Recognition of TusA by an antibody Fv

The target is the sulfurtransferase TusA from Pseudomonadota: MTEHLLDARGLTCPLPILRARKQLKLLEAGQCLTVLATDPSARRDFPSFCAQTGQRLVEESCDADGVLRFVIEKGA

The starting Fv, with heavy (HC) and light (LC) chains each numbered sequentially, is: VH: EVQLQQSGAELVRPGALVKLSCKASGFTFEFELMHWVKQRPEQGLEWIGRIFLDDGDTIYDPKFQGKASITADTSSNTAYLQLSSLTSEDTAVYYCARQVFSPDEYNKFYWGQGTSVTVSS VL: DIQMTQSPASLSVSVGETVTITCRASENIYNDLAWYQQKQGKSPQLLVYAASNLADGVPSRFSGSGSGTQYSLKINSLQSEDFGNYYCQHNYFMGPLTFGGGTKLEIK

The predicted pose of the binder on its target:
């Protein structure tokens, strides 16, 4: 499986979402995009984005340095 | 400098259809959305919907579903608002607003001059 | 769905006074709030973006503040050219746009 990564650390709302949207349009259903973010609003933005656009949020985590990680599966 | 040029005023009869345009010019941003906003005489601002200029992805406020249709021509950087089955409630000024994003500028809007639509029997 | 409650609906004040207009959001909007001035017959003109950043060419007597769910626009030392309508606006990433109901500022 080709790993798809979007590094959105340092970007503020709504740029992480807009870039993730653009990357997901290039993927086929079932492929995953991993997004790294540091803007706290991403905790709300990514679940909402996935619900609104039919993507599946398969992972949400935060590391010891405060970096948020989202794994998003492209929907049908 | 970013500029928005809207089409001219419309005087139309009830039941007619009108198509308004909004052309964006100036320098290009990574992400651009075009919004349409209605303002009836001496009333507040009502959001109609928006379109991404690059791929045509569109959403509407539910109360404009069936009334409004938003499209874009990406080659000319122009968005359109079509209003159908016009009534006196559609008499308003219609603004386009270009929403742009860049790493240095956060959530910035540029407004067109407005297009007056008058529905008169 | 986010709701914006703007108050007051109208103000009648004298030149030189200080005015504060408020907007309350139904939930945290993370400083995604703009303030606009609209003169009669004109399009809205941006005053403040991202809650507190003054737009280019806007006089320093205007300022925005707030966070979370409560935001304010302050006009110090009101000038006669400041009369008109004021709107707050929230835009959560890809829309919708949510406008406050507006404040009509009249010079006494």
């Amino acid at each position: 499986m080709t790993e798809h990564l979007l590094d959105a650390r340092g970007l503020t709302c709504p740029l992480p979402i807009l870039r993730a949207r653009k990357q997901l349009k290039l993927l086929e259903a079932g492929q995953c995009l991993t997004v790294l973010a540091t803007d706290p609003s991403a905790r709300r933005d990514f679940p909402s984005f996935c619900a609104q656009t039919g993507q599946r949020l398969v992972e949400e985590s935060c590391d010891a340095d405060g970096v948020l990680r989202f794994v998003i599966e492209k929907g049908a | 400098e970013v500029q928005l040029q809207q089409s001219g005023a419309e005087l139309v009869r009830p039941g007619a259809l009108v198509k308004l345009s909004c052309k964006a010019s100036g320098f290009t941003f990574e992400f651009e959305l075009m919004h349409w906003v209605k303002q009836r005489p001496e009333q507040g601002l009502e959001w109609i919907g928006r379109i991404f200029l690059d791929d045509g992805d569109t959403i509407y406020d539910p109360k404009f579903q069936g009334k409004a249709s938003i499209t874009a021509d990406t080659s000319s950087n122009t968005a359109y608002l079509q209003l159908s089955s016009l009534t006196s409630e559609d008499t308003a000024v219609y603004y386009c607003a270009r929403q742009v994003f860049s790493p240095d500028e956060y959530n910035k809007f540029y407004w067109g001059q407005g297009t007056s639509v008058t529905v008169s029997s | 769905d986010i709701q914006m409650t703007q108050s007051p609906a109208s103000l009648s004040v004298s030149v030189g006074e200080t005015v504060t207009i408020t907007c309350r959001a139904s939930e945290n909007i993370y400083n995604d709030l703009a303030w606009y001035q609209q003169k009669q017959g004109k399009s809205p003109q941006l005053l403040v973006y991202a809650a507190s950043n003054l737009a280019d060419g806007v006089p320093s007597r205007f300022s925005g503040s707030g966070s979370g769910t409560q935001y304010s626009l302050k006009i110090n030392s009101l000038q006669s050219e400041d009369f008109g309508n004021y709107y707050c606006q929230h835009n959560y990433f890809m829309g919708p746009l949510t406008f406050g109901g507006g404040t009509k500022l009249e010079i006494k």

Every structure and outcome here reflects a computer prediction, not a laboratory measurement.

The first step combines the swaps HC F52M and HC D55T. HC F52 rests against TusA's L18 and R21, while HC D55 forms salt bridges with its R21 and K25. The pair is predicted to impair binding severely. No reliable pose emerges, so any reason is tentative, but threonine cannot replace the charge that complements this basic helix. The starting design remains the parent sequence, the best so far.

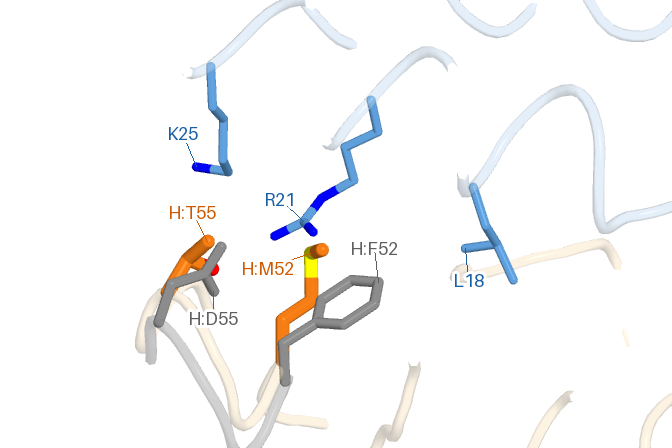
HC F52M and D55T, overlaid on the earlier pose near TusA's L18, R21 and K25, with old side chains gray, new ones orange and target residues blue. Throughout, dashed lines are the polar contacts of just the one model drawn; the description keeps to bonds found in a majority of the models.

Next come LC E27M, at a residue grazing TusA's R44, and LC F93W, at a ring contacting its P14, I17 and Q52. The score is essentially unchanged, and neither swap is kept. The methionine makes no lasting contact. The tryptophan retains I17, reaches F49 and hydrogen-bonds to D45, apparently an even exchange.

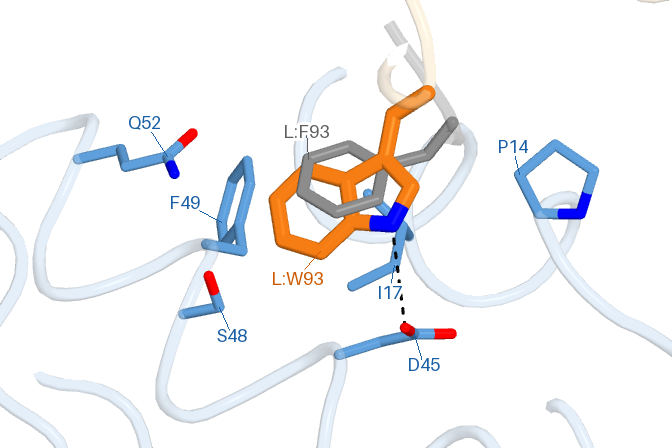
LC F93W with TusA's P14, I17, D45, F49 and Q52.

HC E30Y replaces a salt-bridge partner of TusA's R19, and LC Y92N replaces a tyrosine that lies against its R44 and hydrogen-bonds to D45. This step is computed to be unfavorable. HC Y30 finds no partner, LC N92 only brushes the target's S48 and Q52, and HC F31 loses L15 and R19. Giving up polar anchors on both chains probably explains the decline.

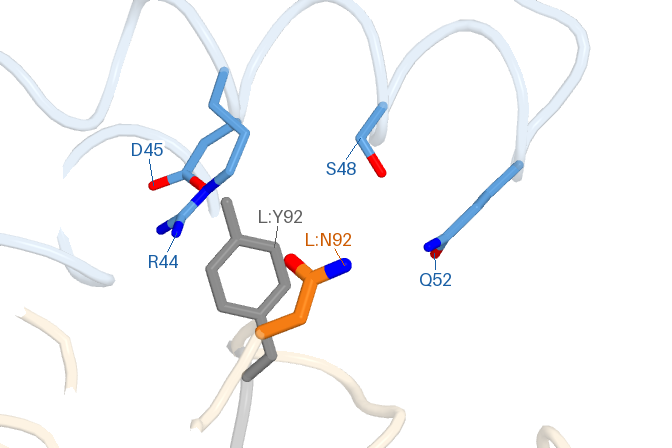
LC Y92N with TusA's R44, D45, S48 and Q52.

HC D57 pairs with TusA's R21, and LC Y30 touches its S41 and R44. Swapping both, as HC D57N and LC Y30F, is computed to be neutral, leaving the parent sequence in place. The asparagine only skims R21, the phenylalanine keeps R44, and LC F93 gains L18. Neither that salt bridge nor the tyrosine hydroxyl seems indispensable here.

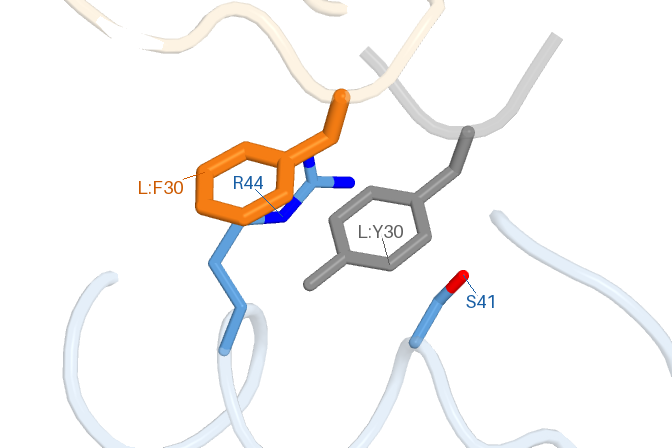
LC Y30F with TusA's S41 and R44.

The following step makes HC P103A, HC Y106F and LC E27F. The proline and glutamate lightly touch TusA's L15 and R44, respectively; the tyrosine contacts its C13 and P14 and hydrogen-bonds to the C13 backbone. Predicted binding hardly moves, and nothing is retained. HC A103 grazes the target's L15 and R19, HC F106 grazes T12, and LC F27 stays clear. The lost hydrogen bond appears dispensable in this combination.

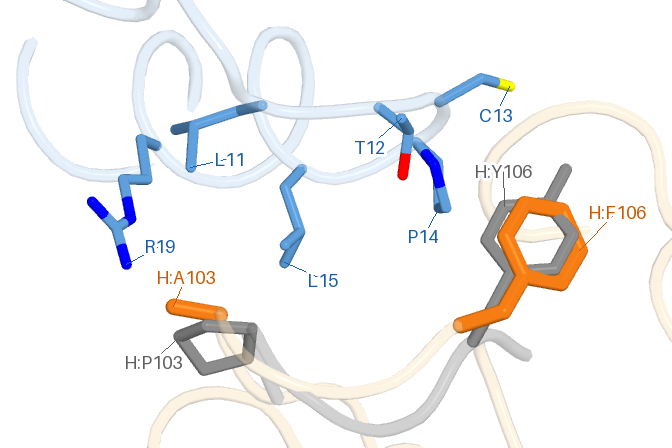
HC Y106F and P103A beside TusA's L11 to L15 and R19.

HC F52L, D57G and S102N then alter the ring against TusA's L18 and R21, an acid paired with R21, and a serine near L15. By the score, the variant is far inferior, and it has no dependable pose. Since HC D57N was tolerated, lost charge alone is an unlikely explanation. Glycine may loosen the CDR-H2 loop, but the three effects cannot be separated.

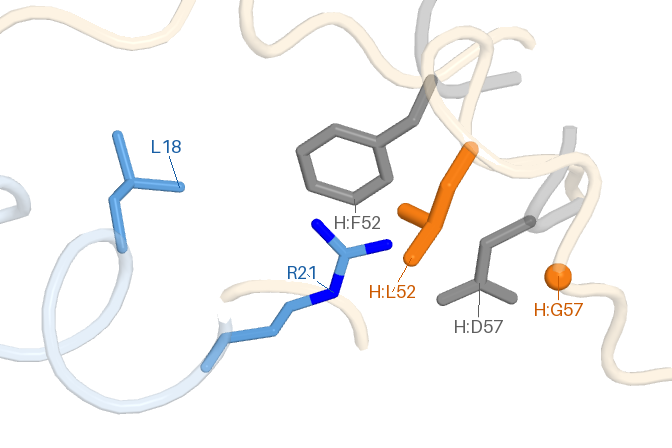
HC F52L and D57G with TusA's L18 and R21.

Another step joins HC E30Y, D55E and P103D, at residues that respectively pair with TusA's R19, pair with R21 and K25, and skim L15. The combination is predicted to impair binding. HC E55 keeps the K25 salt bridge, and HC D54 now pairs with both R21 and K25. However, HC Y30 and HC D103 make no stable contact, and HC F31 loses L15. Both steps containing HC E30Y fare poorly, suggesting that the target's R19 needs its acidic partner.

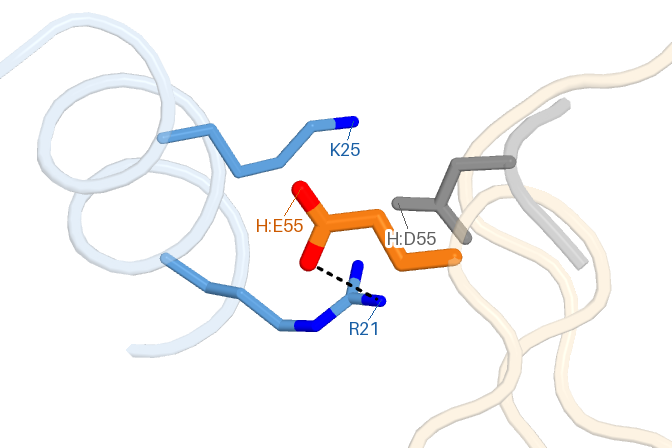
HC D55E with TusA's R21 and K25.

HC P103E and LC Y30D change the proline at the edge of TusA's L15 and the tyrosine against its S41 and R44. Together they are computed to be favorable and enter the parent sequence. HC E103 contacts the target's L11 and L15 and forms a salt bridge with R19, while LC D30 forms one with R44. Charge complementarity is the likely gain, with glutamate spanning a gap that the shorter aspartate at HC 103 did not.

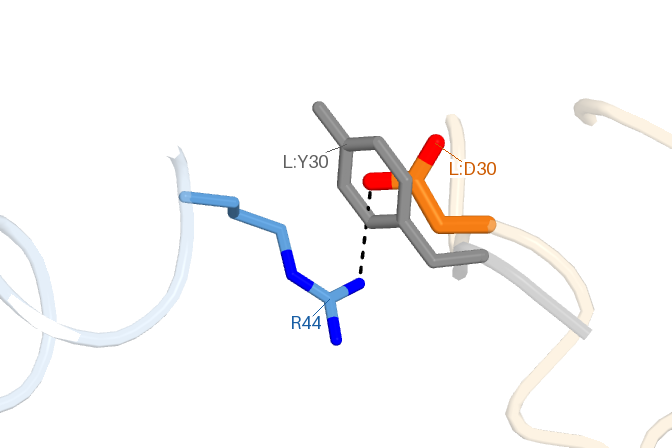
LC Y30D beside TusA's R44, with the old binder overlaid on the new pose.

HC F31I and LC F93I exchange two rings for branched chains. The first ring covers TusA's L15, L18 and R19, and the second its P14, I17 and D45. The result is inferior by the score. HC I31 keeps only L18 and LC I93 only P14, while HC E103 and LC Y92 also shed contacts. Isoleucine is hydrophobic but probably too small to cover these surfaces.

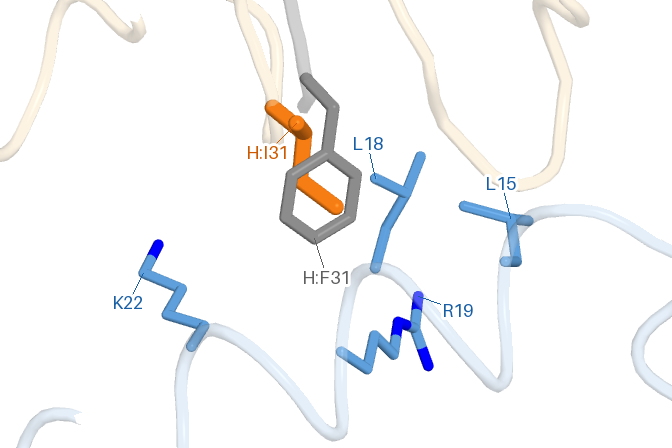
HC F31I with TusA's L15, L18, R19 and K22.

In HC M34Q, LC N91D and LC G95Y, only the glycine starts with any regular contact, a faint one with TusA's Q52. The trio is predicted to improve binding and is carried forward. LC Y95 hydrogen-bonds to the target's S48, while the other two remain out of contact. HC D54 gains a salt bridge to R21 and LC F93 reaches L18, though HC E103 and LC Y92 lose some packing. The new polar bonds may outweigh those losses.

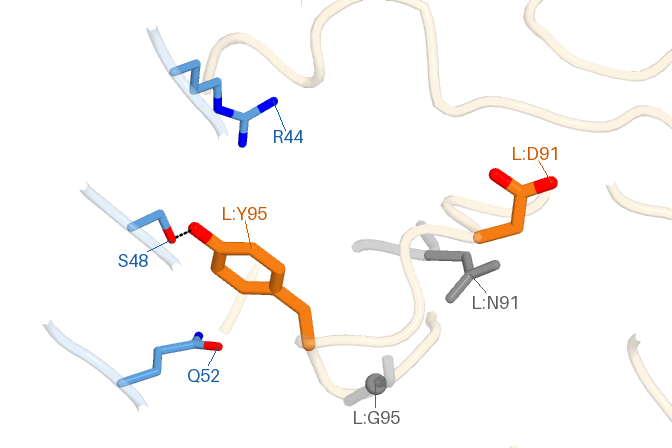
LC G95Y and N91D with TusA's R44, S48 and Q52.

HC F52L returns alongside HC D54E and LC L97Y. The phenylalanine touches TusA's L18 and R21, the aspartate pairs with R21, and LC L97 lies off the target. This variant is superior by the score and becomes the parent sequence. HC L52 keeps L18, HC E54 meets K22, and LC Y97 makes no direct contact. HC D57, HC F101 and LC Y92 add packing with R21, L15 and R44, respectively, suggesting a better overall fit. The effect of HC F52L seems to depend on the surrounding sequence.

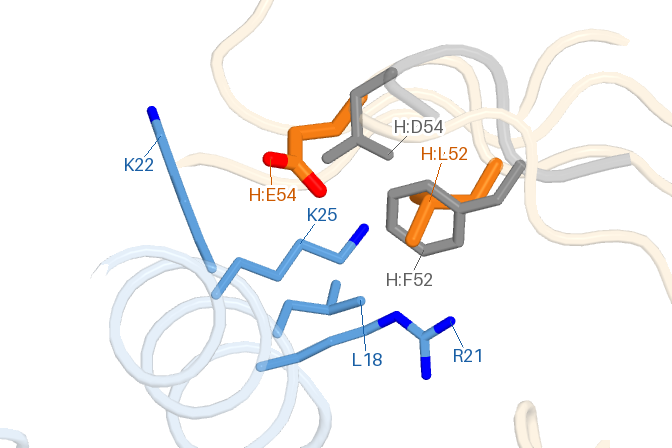
HC F52L and D54E with TusA's L18, R21, K22 and K25.

The next swaps are HC L52Q, S102T and Y106F. The leucine touches TusA's L18, the serine skims L15, and the tyrosine contacts T12 and C13, with a hydrogen bond to the C13 backbone. The step is computed to be strongly unfavorable, and the pose becomes uncertain. A polar amide facing the target's L18 is one suspect. HC S102 is another, since both steps altering it lose a reliable pose.

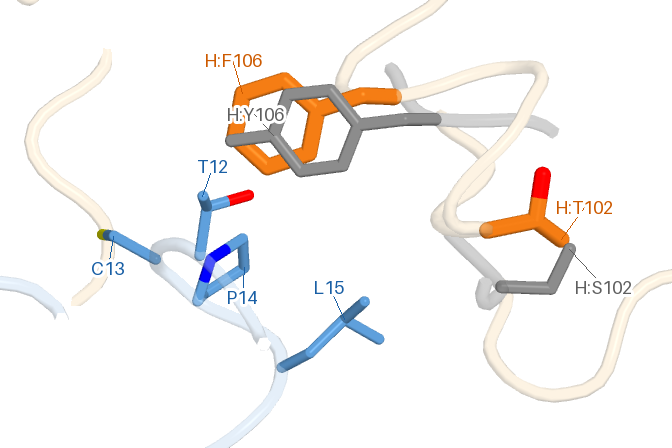
HC Y106F and S102T beside TusA's T12 to L15.

HC L33F enlarges a residue with no regular target contact, and LC M94L replaces one against TusA's D45, S48 and F49. The prediction is for improved binding, so both join the parent sequence. HC F33 reaches the target's L18, while LC L94 keeps methionine's partners and adds a backbone hydrogen bond to Q52. LC Y92 gains a hydrogen bond to R44, and LC F93 adds C13 and D45. Fuller coverage of the hydrophobic surface probably helps.

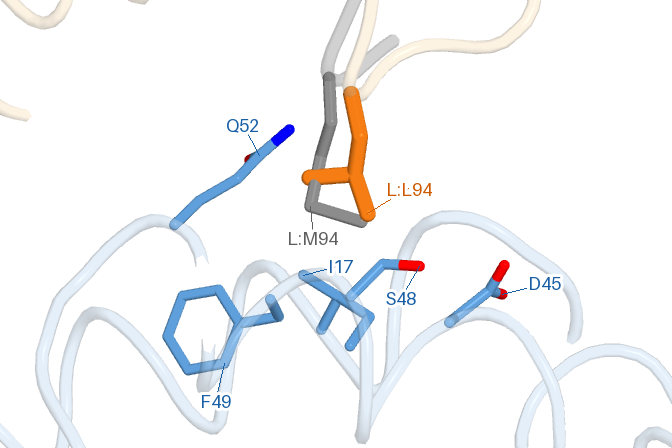
LC M94L with TusA's I17, D45, S48, F49 and Q52.

LC D32Y, Y92R and F93R replace an acid paired with TusA's R44, a tyrosine hydrogen-bonded to R44 and D45, and a ring against C13, P14, I17 and D45. A large loss of binding is predicted. LC Y32 and LC R92 find hydrogen bonds to the target's S41 and C13 backbone, respectively. LC R93 pairs with D45 but sits close to the like-charged R44, and LC L94 loses most of its contacts. Repulsion and lost aromatic packing plausibly outweigh the new bonds.

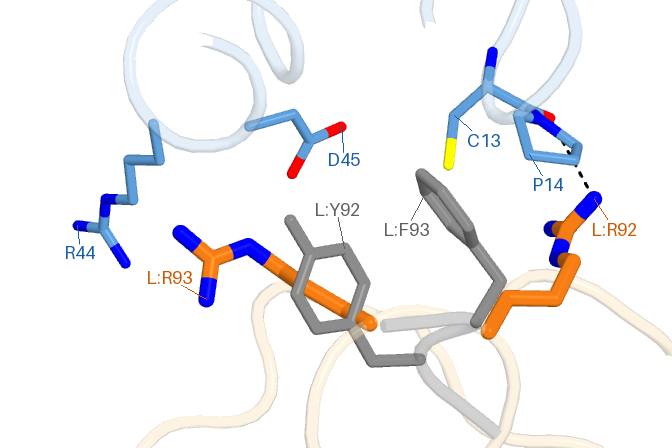
LC F93R and Y92R near TusA's C13, P14, R44 and D45, with the old binder overlaid on the new pose.

HC E54Y and D55Q remove two acids, one against TusA's K22 and the other paired with R21 and K25. This variant is far inferior by the score. Neither replacement holds on to the target. As with the step containing HC D55T, the result suggests that this basic patch needs negative charge.

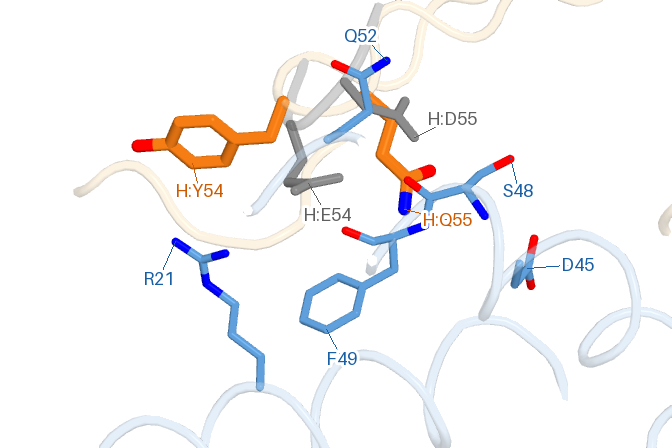
HC D55Q and E54Y, with TusA's R21, D45, S48, F49 and Q52 drawn and the old binder overlaid on the new pose.

HC E32Q, HC E54D and LC Y95S alter a residue out of contact, the glutamate against TusA's K22, and a tyrosine now only brushing S48 and Q52. The computed effect is negligible, and the parent sequence stands. HC D54 forms a salt bridge with K22, the other two make no lasting contact, and LC Y92 loses its hydrogen bond to R44. Either acid appears acceptable at HC 54.

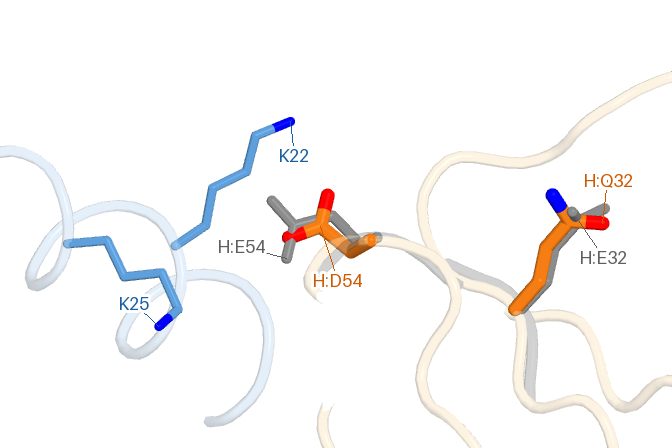
HC E54D and E32Q with TusA's K22 and K25.

The best design carries HC L33F, M34Q, F52L, D54E and P103E, with LC Y30D, N91D, M94L, G95Y and L97Y. It has a confidently modelled interface and is far superior to the start by the score.

Its sequence is: VH: EVQLQQSGAELVRPGALVKLSCKASGFTFEFEFQHWVKQRPEQGLEWIGRILLEDGDTIYDPKFQGKASITADTSSNTAYLQLSSLTSEDTAVYYCARQVFSEDEYNKFYWGQGTSVTVSS VL: DIQMTQSPASLSVSVGETVTITCRASENIDNDLAWYQQKQGKSPQLLVYAASNLADGVPSRFSGSGSGTQYSLKINSLQSEDFGNYYCQHDYFLYPYTFGGGTKLEIK

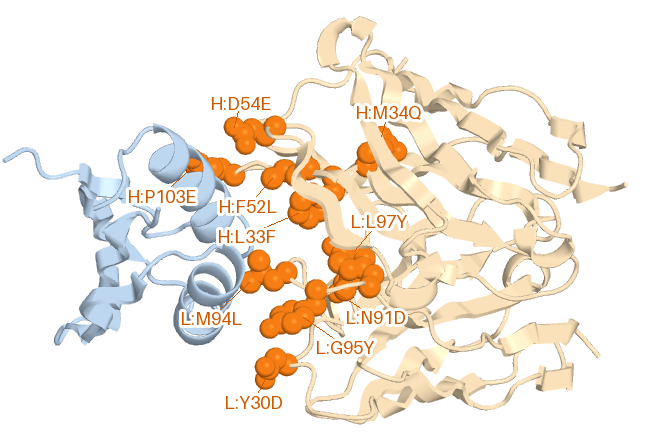
The final complex, with TusA pale blue, the Fv pale orange and side chains that differ from the start as orange spheres.

Against TusA, the predictions favor a hydrophobic center flanked by acids. Rings at HC 31, 33 and 101 and LC 93 cover the target's P14, L15, I17 and L18, while leucine at LC 94 meets F49. Acids at HC 30 and 103 pair with the target's R19, those at HC 54, 55 and 57 face R21, K22 and K25, and those at LC 30 and 32 pair with R44. Tyrosine at LC 92 hydrogen-bonds to R44 and D45.

Because the swaps come in groups, individual contributions remain inferred. The predictions nevertheless argue against neutralizing HC 30 or 55, shrinking the rings at HC 31 and LC 93, placing a polar residue at HC 52, disturbing HC S102, or bringing positive charge near the target's R44.